# Nanobody mutations against a putative 3-methyladenine DNA glycosylase from Verrucomicrobiota

Target sequence: MPNVKSPAPLDRSFFEKDALSCARDLIGVTLEFKGCSGVLIETEAYREFGDEACHLFSRPSARAFAEKNPPGTAYVYLNYGVHWLANVLCRDPESGEVGLVLFRALEPVLGIEDMEERRGTEKRVQLCSGPGKLTAALGITQEHHETRYTERGGPILTRTPNNDAWEVETDIRVGISRAVDLPWRFLAKDHPGVSVRKGRVKIPNSNREKSRKK

Starting nanobody, numbered sequentially along the chain: EVQLQASGGGFVQPGGSLRLSCAASGYKSRIYSMGWFRQAPGKEREFVSAIVEWVSTTTYYADSVKGRFTISRDNSKNTVYLQMNSLRAEDTATYYCAPGVLLFGGRIFVFFYYWGQGTQVTVSS

This is the structural model for those sequences.
């Protein structure tokens, strides 16, 4: 029985832009791995300059990663010792600024039973509604660090067919202690599967004070 | 890899009825949202109906079929049905099914690269 062929992975040129544009443009893109897929509904942008929450600002290993690898490369790291967080590298060809875009939530589409097994839940809204949840659901780990979302063989990003304009809204980022007021989290408007609804991010008072003095 | 197969098409006179089925084959995986689309010769593929399961089950219909077509599913078989009543000549098309997602702002996204061959519906006197 013939099927329409899957779209090719996004090419490098998709990621040759600033982190804010890349994070916005990734809303509605499909993340695929090991027969599982989901649509990106929440992303966060991190910039090399002007952003103390970005690993490129504070970590020599992140800067080395960005120097070594082309746009569209996976930056995967362990958070809180228990959660893998998956990012993609982008680079604005006009300014030369590099950035990272964090994948925060997916709407799961295919491979649901495998996701349920990996996540230990059959509640659909709990499968991919957070950055550690989606990596666990798809089986993304340190093994996939420095693989390319633009090439088959690891996790890939593909274009989801869509003829309509996306309704994307913005909010502040989740779970950071610096630069807490920047509106660089991008959300599919009103989507119930995002990790934190617009307007619901909690900032501890100590982080708020640090961010305001900077 | 999941493959979706539409079936149940045929020839019918105006005013008649048909019931289409969309069933998953290959690896058994739950698909919570599915949609029907159709394409007449020389025309672009158009949305017909969708059933979306996220927090609750919601159904959607194109204005041209609302009141005449009913989408339903059998979760135990991973099968979605399209009951088509009061068929008209303009319903003649190849009908396709595909997995879908909840669209941002309430619209439906579908993964076109999982289309099957479709099933032909012909409505003529």
């Amino acid at each position: 029985m013939p099927n329409v062929k899957s779209p090719a992975p996004l090419d490098r040129s998709f990621f040759e832009k600033d982190a804010l544009s890349c994070a916005r443009d990734l809303i509605g893109v499909t993340l695929e791995f090991k027969g599982c897929s989901g649509v990106l509904i929440e992303t966060e942008a991190y910039r090399e300059f002007g952003d103390e929450a970005c690993h490129l600002f504070s970590r020599p290993s992140a800067r080395a990663f960005a120097e070594k690898n082309p746009p569209g490369t996976a930056y995967v790291y362990l958070n809180y010792g228990v959660h893998w967080l998956a990012n993609v590298l982008c680079r604005d060809p006009e300014s030369g600024e590099v950035g990272l875009v964090l994948f925060r939530a997916l709407e799961p589409v295919l491979g649901i039973e495998d996701m349920e097994e990996r996540r230990g839940t059959e509640k659909r809204v709990q499968l991919c509604s957070g950055p550690g949840k989606l990596t666990a659901a798809l089986g993304i780990t340190q093994e996939h660090h420095e693989t390319r979302y633009t090439e088959r063989g690891g996790p890939i990003l593909t274009r989801t067919p869509n003829n309509d304009a996306w309704e994307v809204e913005t909010d502040i980022r989740v779970g950071i202690s610096r630069a807490v007021d920047l509106p660089w989290r991008f959300l599919a408007k009103d989507h119930p599967g995002v990790s934190v609804r617009k307007g619901r991010v909690k900032i501890p008072n100590s982080n708020r004070e640090k961010s305001r003095k900077k | 890899e999941v493959q979706l197969q539409a079936s149940g098409g045929g020839f019918v006179q105006p005013g008649g009825s048909l019931r289409l089925s969309c069933a998953a084959s290959g690896y058994k995986s739950r698909i919570y949202s599915m949609g029907w689309f159709r394409q007449a010769p020389g025309k672009e593929r158009e949305f017909v109906s969708a059933i979306v399961e996220w927090v609750s089950t919601t159904t959607y219909y194109a204005d041209s079929v609302k009141g005449r077509f009913t989408i339903s599913r059998d979760n135990s078989k991973n099968t979605v049905y399209l009951q088509m009543n009061s068929l008209r000549a303009e319903d003649t098309a190849t009908y396709y099914c595909a997995p879908g997602v909840l669209l941002f702002g309430g619209r439906i996204f579908v993964f076109f690269y999982y289309w099957g061959q479709g099933t032909q519906v012909t409505v003529s006197s």

All structures and binding changes described here were computational predictions, not experimental observations.

## F111V

The F111V variant, modelled in complex with the target, was seemingly no different as a binder, so the starting design remained the current lead. In CDR3, F111 had packed against target V39, V109 and T160, whereas the smaller valine reached only T160. The pose shifted, and gains elsewhere, including a salt bridge from binder K28 to target E117, may have offset the losses.

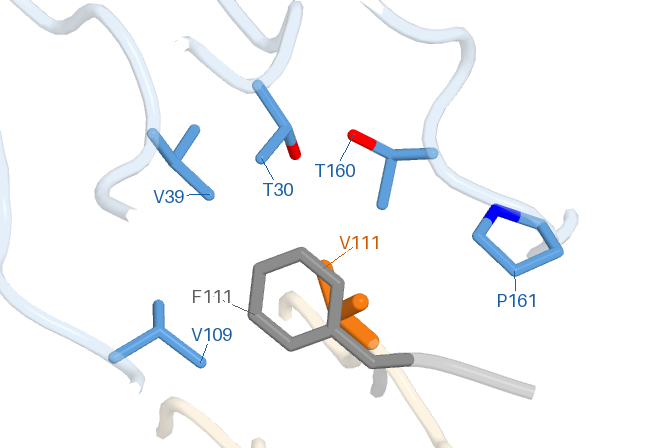
F111V near target V39, V109 and T160, with the old side chain gray, the new one orange and target residues blue. Only one of the repeated predictions is pictured each time, with dashes for its possible hydrogen bonds; the text counts only contacts that most of the models share.

## P99F

P99F was evaluated for its effect on binding, and the computed call was strongly unfavorable. This CDR3 proline had only grazed target V109 and L110, and the variant could not be placed reliably. Such slight contact did not explain the loss, although a bulky ring in place of a rigid proline may have disturbed the loop.

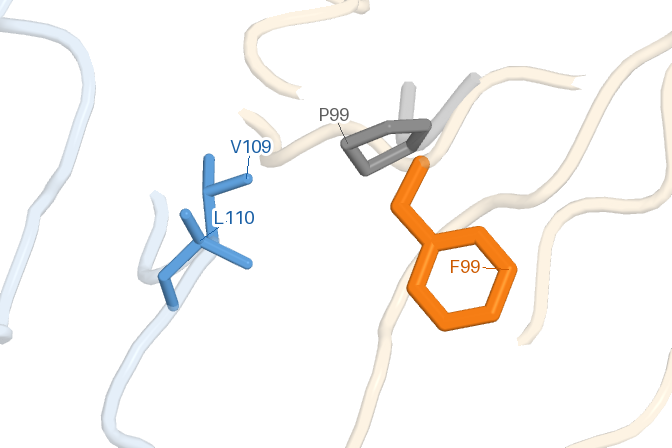
P99F laid onto the earlier design's pose, beside target V109 and L110.

## W54D

The W54D design was predicted to bind far more weakly than the current lead and had no dependable pose. In CDR2, W54 had lain against target E107, P108, V125, H191, P192 and G193. Aspartate presumably suited this patch poorly because it replaced a nonpolar surface with a negative charge near target E107.

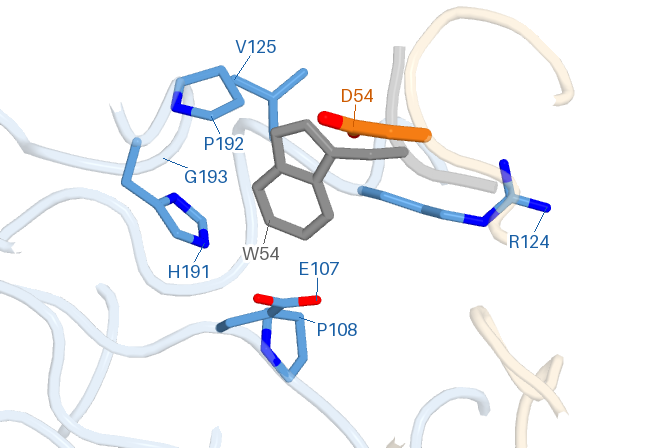
W54D laid onto the earlier design's pose, among target E107, P108, V125, H191 and P192.

## E53D

Modelled with the target, the E53D variant appeared to be a weaker binder, and its placement was uncertain. E53 in CDR2 had made only marginal contact with target R124. Aspartate kept the charge on a shorter side chain, so reach may have mattered, but the contacts offered no clear explanation.

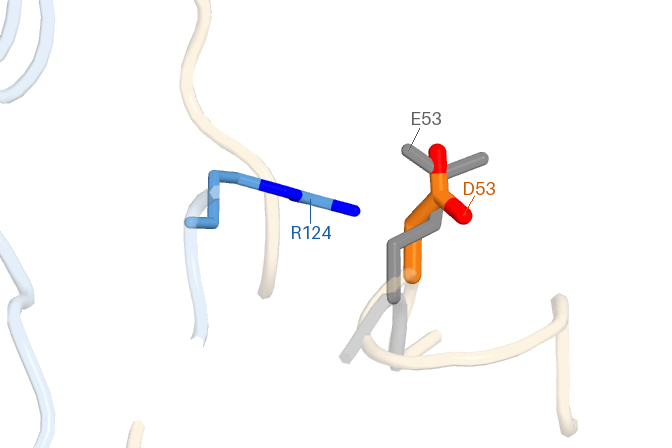
E53D beside target R124.

## R30S

The predicted effect of R30S on binding was unfavorable. R30 in CDR1 had packed against target E113 and formed a salt bridge with target E116. No trustworthy pose emerged for the serine variant, which plausibly lacked both the length and the positive charge to engage these glutamates.

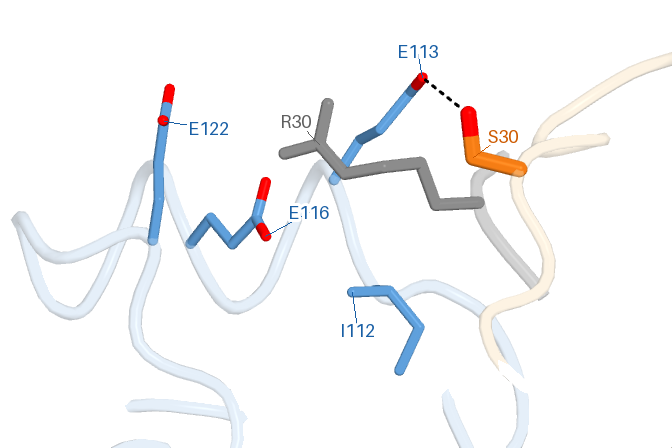
R30S near target I112, E113, E116 and E122.

## Y32F

The Y32F design was expected to show weaker binding than the current lead. Y32 in CDR1 had packed against target I112 and R124 and hydrogen-bonded to target E116. Phenylalanine kept the ring without its hydroxyl, perhaps leaving it less suited to these charged surroundings. The variant's pose was too uncertain to show whether the hydrogen bond itself was needed.

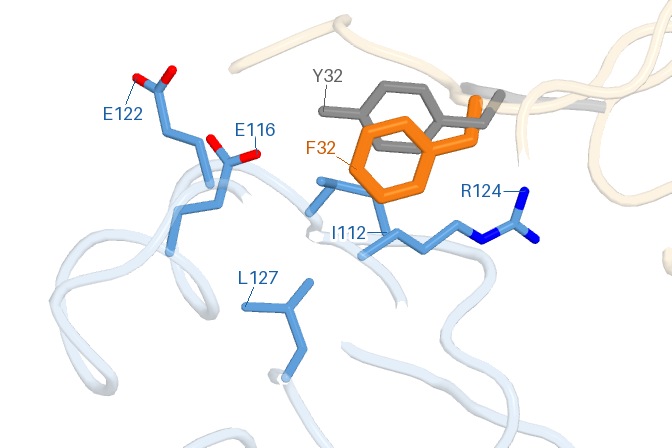
Y32F near target I112, E116 and R124.

## R30W

In the modelled complex, the R30W variant seemed a much weaker binder, with no well-defined pose. Like serine, tryptophan could not reproduce the arginine's salt bridge to target E116. Its rigid bulk may also have fitted badly beside target E113, which would account for the larger loss.

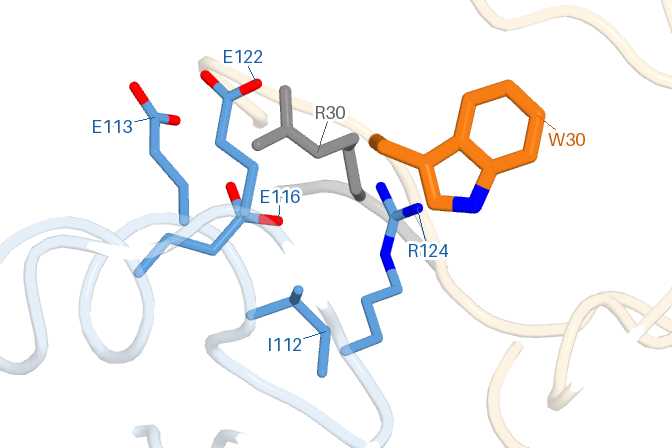
R30W near target I112, E113, E116 and R124.

## R30K

R30K received a favorable computed call, and the design became the current lead. Lysine kept the salt bridge to target E116 and the packing on E113, while adding packing on I112 and E116 and a hydrogen bond from its own backbone to E113. Binder S29 also gained a backbone hydrogen bond to target E113, although binder Y27 lost its bond to target D114. Together with R30S and R30W, this suggested that the site favored a flexible positive side chain, with the slimmer lysine fitting better.

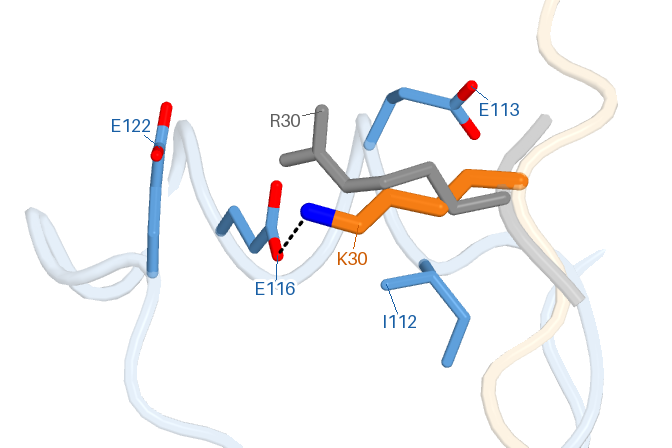
R30K near target I112, E113, E116 and E122.

## K28N

The K28N design was predicted to bind more strongly than the current lead and replaced it. K28 in CDR1 had packed against target E113 and D114, forming a salt bridge with the latter. Asparagine instead packed against target G111 and D114 and hydrogen-bonded to D114 and to the backbone of both E113 and D114. A short amide able to engage the main chain apparently served better here than a long, charged side chain.

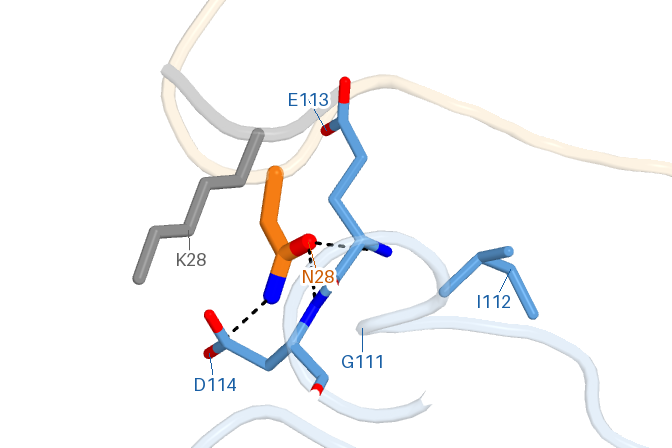
K28N beside target G111, I112, E113 and D114.

## I31L/F104Y

The I31L/F104Y variant, modelled on the target, was seemingly a stronger binder, and both mutations were carried forward. In CDR1, I31 had packed against target L110, whereas leucine only brushed V109 and L110. In CDR3, the ring at position 104 exchanged contact with target K189 for contact with H191, and binder N28 gained a hydrogen bond to the backbone of target I112. Tyrosine may have suited its polar surroundings, but neither mutation was tested alone, so neither could be credited.

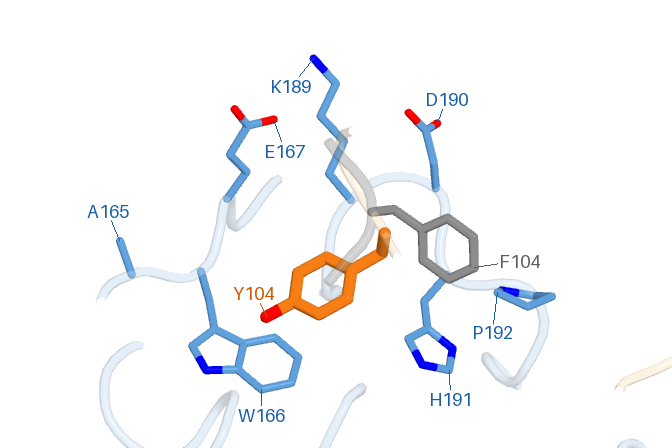
F104Y near target W166, E167, K189 and H191.

## S29D

For S29D, the computed verdict on binding was strongly unfavorable. The backbone of S29 in CDR1 had hydrogen-bonded to target E113. Aspartate lost that bond and brought a negative charge close to the same glutamate. The pose shifted, binder Y27 lost a hydrogen bond to target D114, and binder N28 lost bonds to the backbone of target I112 and D114. Repulsion probably unsettled CDR1, outweighing new contacts made by CDR2 and CDR3.

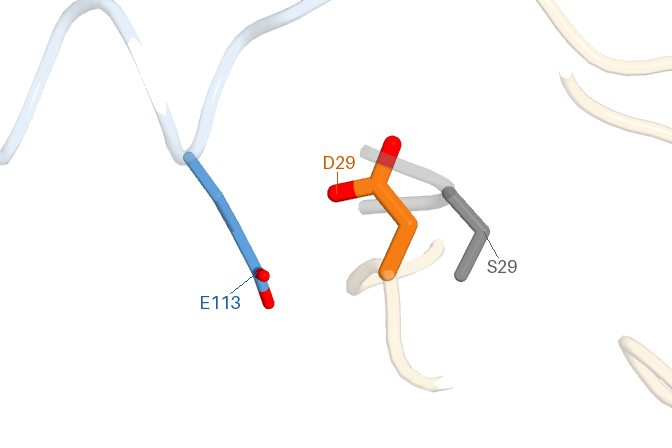
S29D beside target E113.

## L31V/Y32R

The L31V/Y32R design was expected to bind far more weakly than the current lead. Binder position 31 remained peripheral, with valine skimming target L110 and R124. Binder Y32 had packed against target I112, R124 and L127 and hydrogen-bonded to E116 and the backbone of E122. Arginine formed a salt bridge with target E107 and still touched R124, but gave up the other contacts. Binder N28 and K30 also lost contact with target I112. Reduced nonpolar packing was a plausible cause, although the two mutations were not separated.

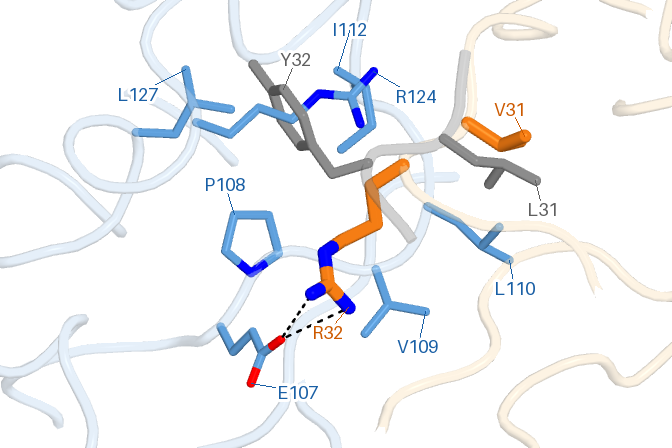
L31V/Y32R near target E107, L110, I112, R124 and L127.

## W54I

As modelled, the W54I variant seemed about as good a binder as the current lead, which was retained. Binder W54 had covered target E107, R124, V125, H191, P192 and G193, while isoleucine touched only P192. The broad footprint of tryptophan thus appeared dispensable. Set against W54D, this suggested that nonpolar character mattered more than size.

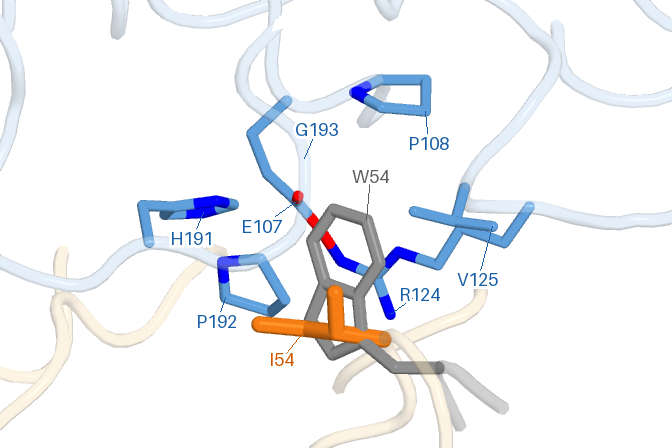
W54I near target E107, R124, V125, H191 and P192.

## Y32I

The predicted effect of Y32I on binding was neutral, and it was not adopted. Isoleucine lost the tyrosine's hydrogen bonds and its contact with target L127, but kept I112 and R124 and added P108. The pose shifted, giving binder K30 a salt bridge to target E122 while bringing it near the like charge of R124. The tyrosine hydroxyl was therefore apparently not essential, and the contacts did not explain why isoleucine was tolerated when phenylalanine, in an earlier lead, was not.

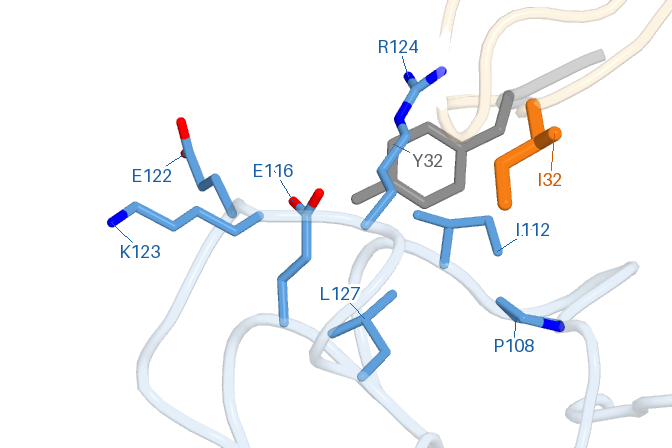
Y32I near target P108, I112, E116 and R124.

## V110P

The V110P design was predicted to show stronger binding and became the current lead. At this CDR3 position, valine and proline alike made only glancing contact with target P161 and N162. Elsewhere, binder N28 lost its bond to the backbone of target I112, and binder Y113 its packing on target L110. The contacts did not account for the gain, though proline may have stiffened the loop in a useful conformation.

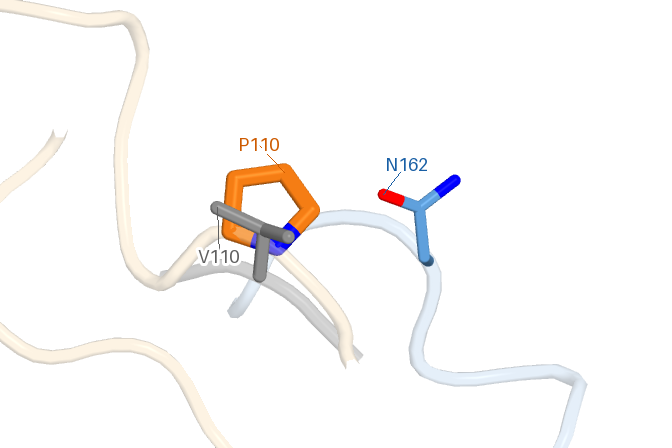
V110P beside target N162.

## F112Y

Modelled in the complex, the F112Y variant appeared no different as a binder, and the current lead stood. F112 in CDR3 had packed against target L110, whereas tyrosine lay against V4 and P7 near the target's N terminus. One nonpolar contact site seemed to substitute for another, with no evident benefit from the hydroxyl.

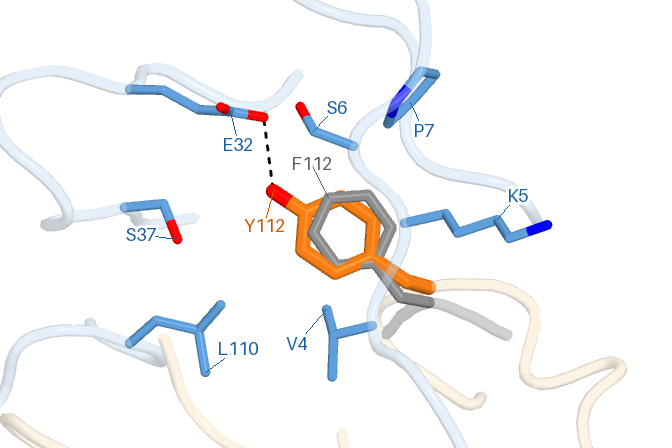
F112Y near target V4, P7 and L110.

## W54I/Y113D

The computed call for W54I/Y113D was unfavorable. Isoleucine again reduced the broad contact of binder W54 to target P192 alone. In CDR3, Y113 had scarcely reached target V4, while aspartate packed against P161. Because W54I alone had been neutral in an earlier lead, the loss may have come from Y113D or from the combination, but the contacts did not resolve this.

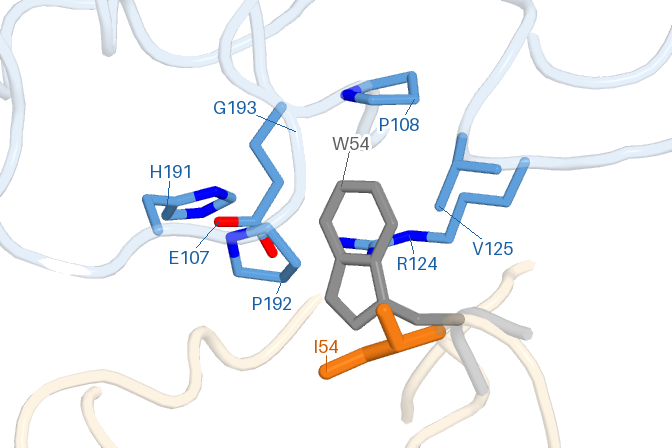
W54I near target E107, P108, R124, H191 and P192.

## Final design and target preferences

The best design was the lead reached with V110P, carrying K28N/R30K/I31L/F104Y/V110P. It was predicted to bind far more strongly than the starting nanobody, with a confidently modelled interface.

Final sequence: EVQLQASGGGFVQPGGSLRLSCAASGYNSKLYSMGWFRQAPGKEREFVSAIVEWVSTTTYYADSVKGRFTISRDNSKNTVYLQMNSLRAEDTATYYCAPGVLLYGGRIFPFFYYWGQGTQVTVSS

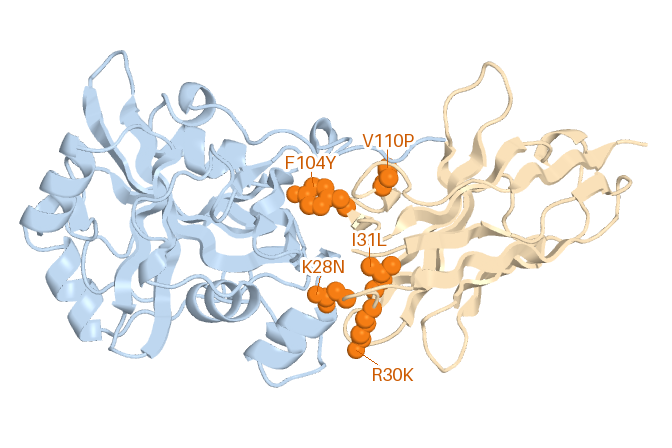
The final complex, with the target pale blue, the binder pale orange and side chains that differ from the start shown as orange spheres.

The predictions favored a CDR1 matched to the acidic target segment from G111 to E116. That meant asparagine at binder position 28 for hydrogen bonds to side-chain and backbone groups, a small neutral serine at 29, and lysine at 30 for the salt bridge to target E116. At binder position 32, tyrosine or isoleucine provided packing on target I112 and R124.

In CDR2, the predictions favored glutamate at 53, whose backbone bonded to target R124, and a nonpolar residue at 54 against target P192. In CDR3, they favored prolines at 99 and 110, possibly for loop shape. Binder F111 and F112 covered the nonpolar patch around target V39, V109 and L110, though valine and tyrosine, respectively, were tolerated. L31 and Y104 were supported only as a pair.

The predictions disfavored aspartate at binder positions 29, 53 and 54, serine or tryptophan at 30, and phenylalanine at 32 or 99, as well as L31V/Y32R and W54I/Y113D in combination. Negative charge beside target E107 or E113 accompanied some of the largest predicted losses.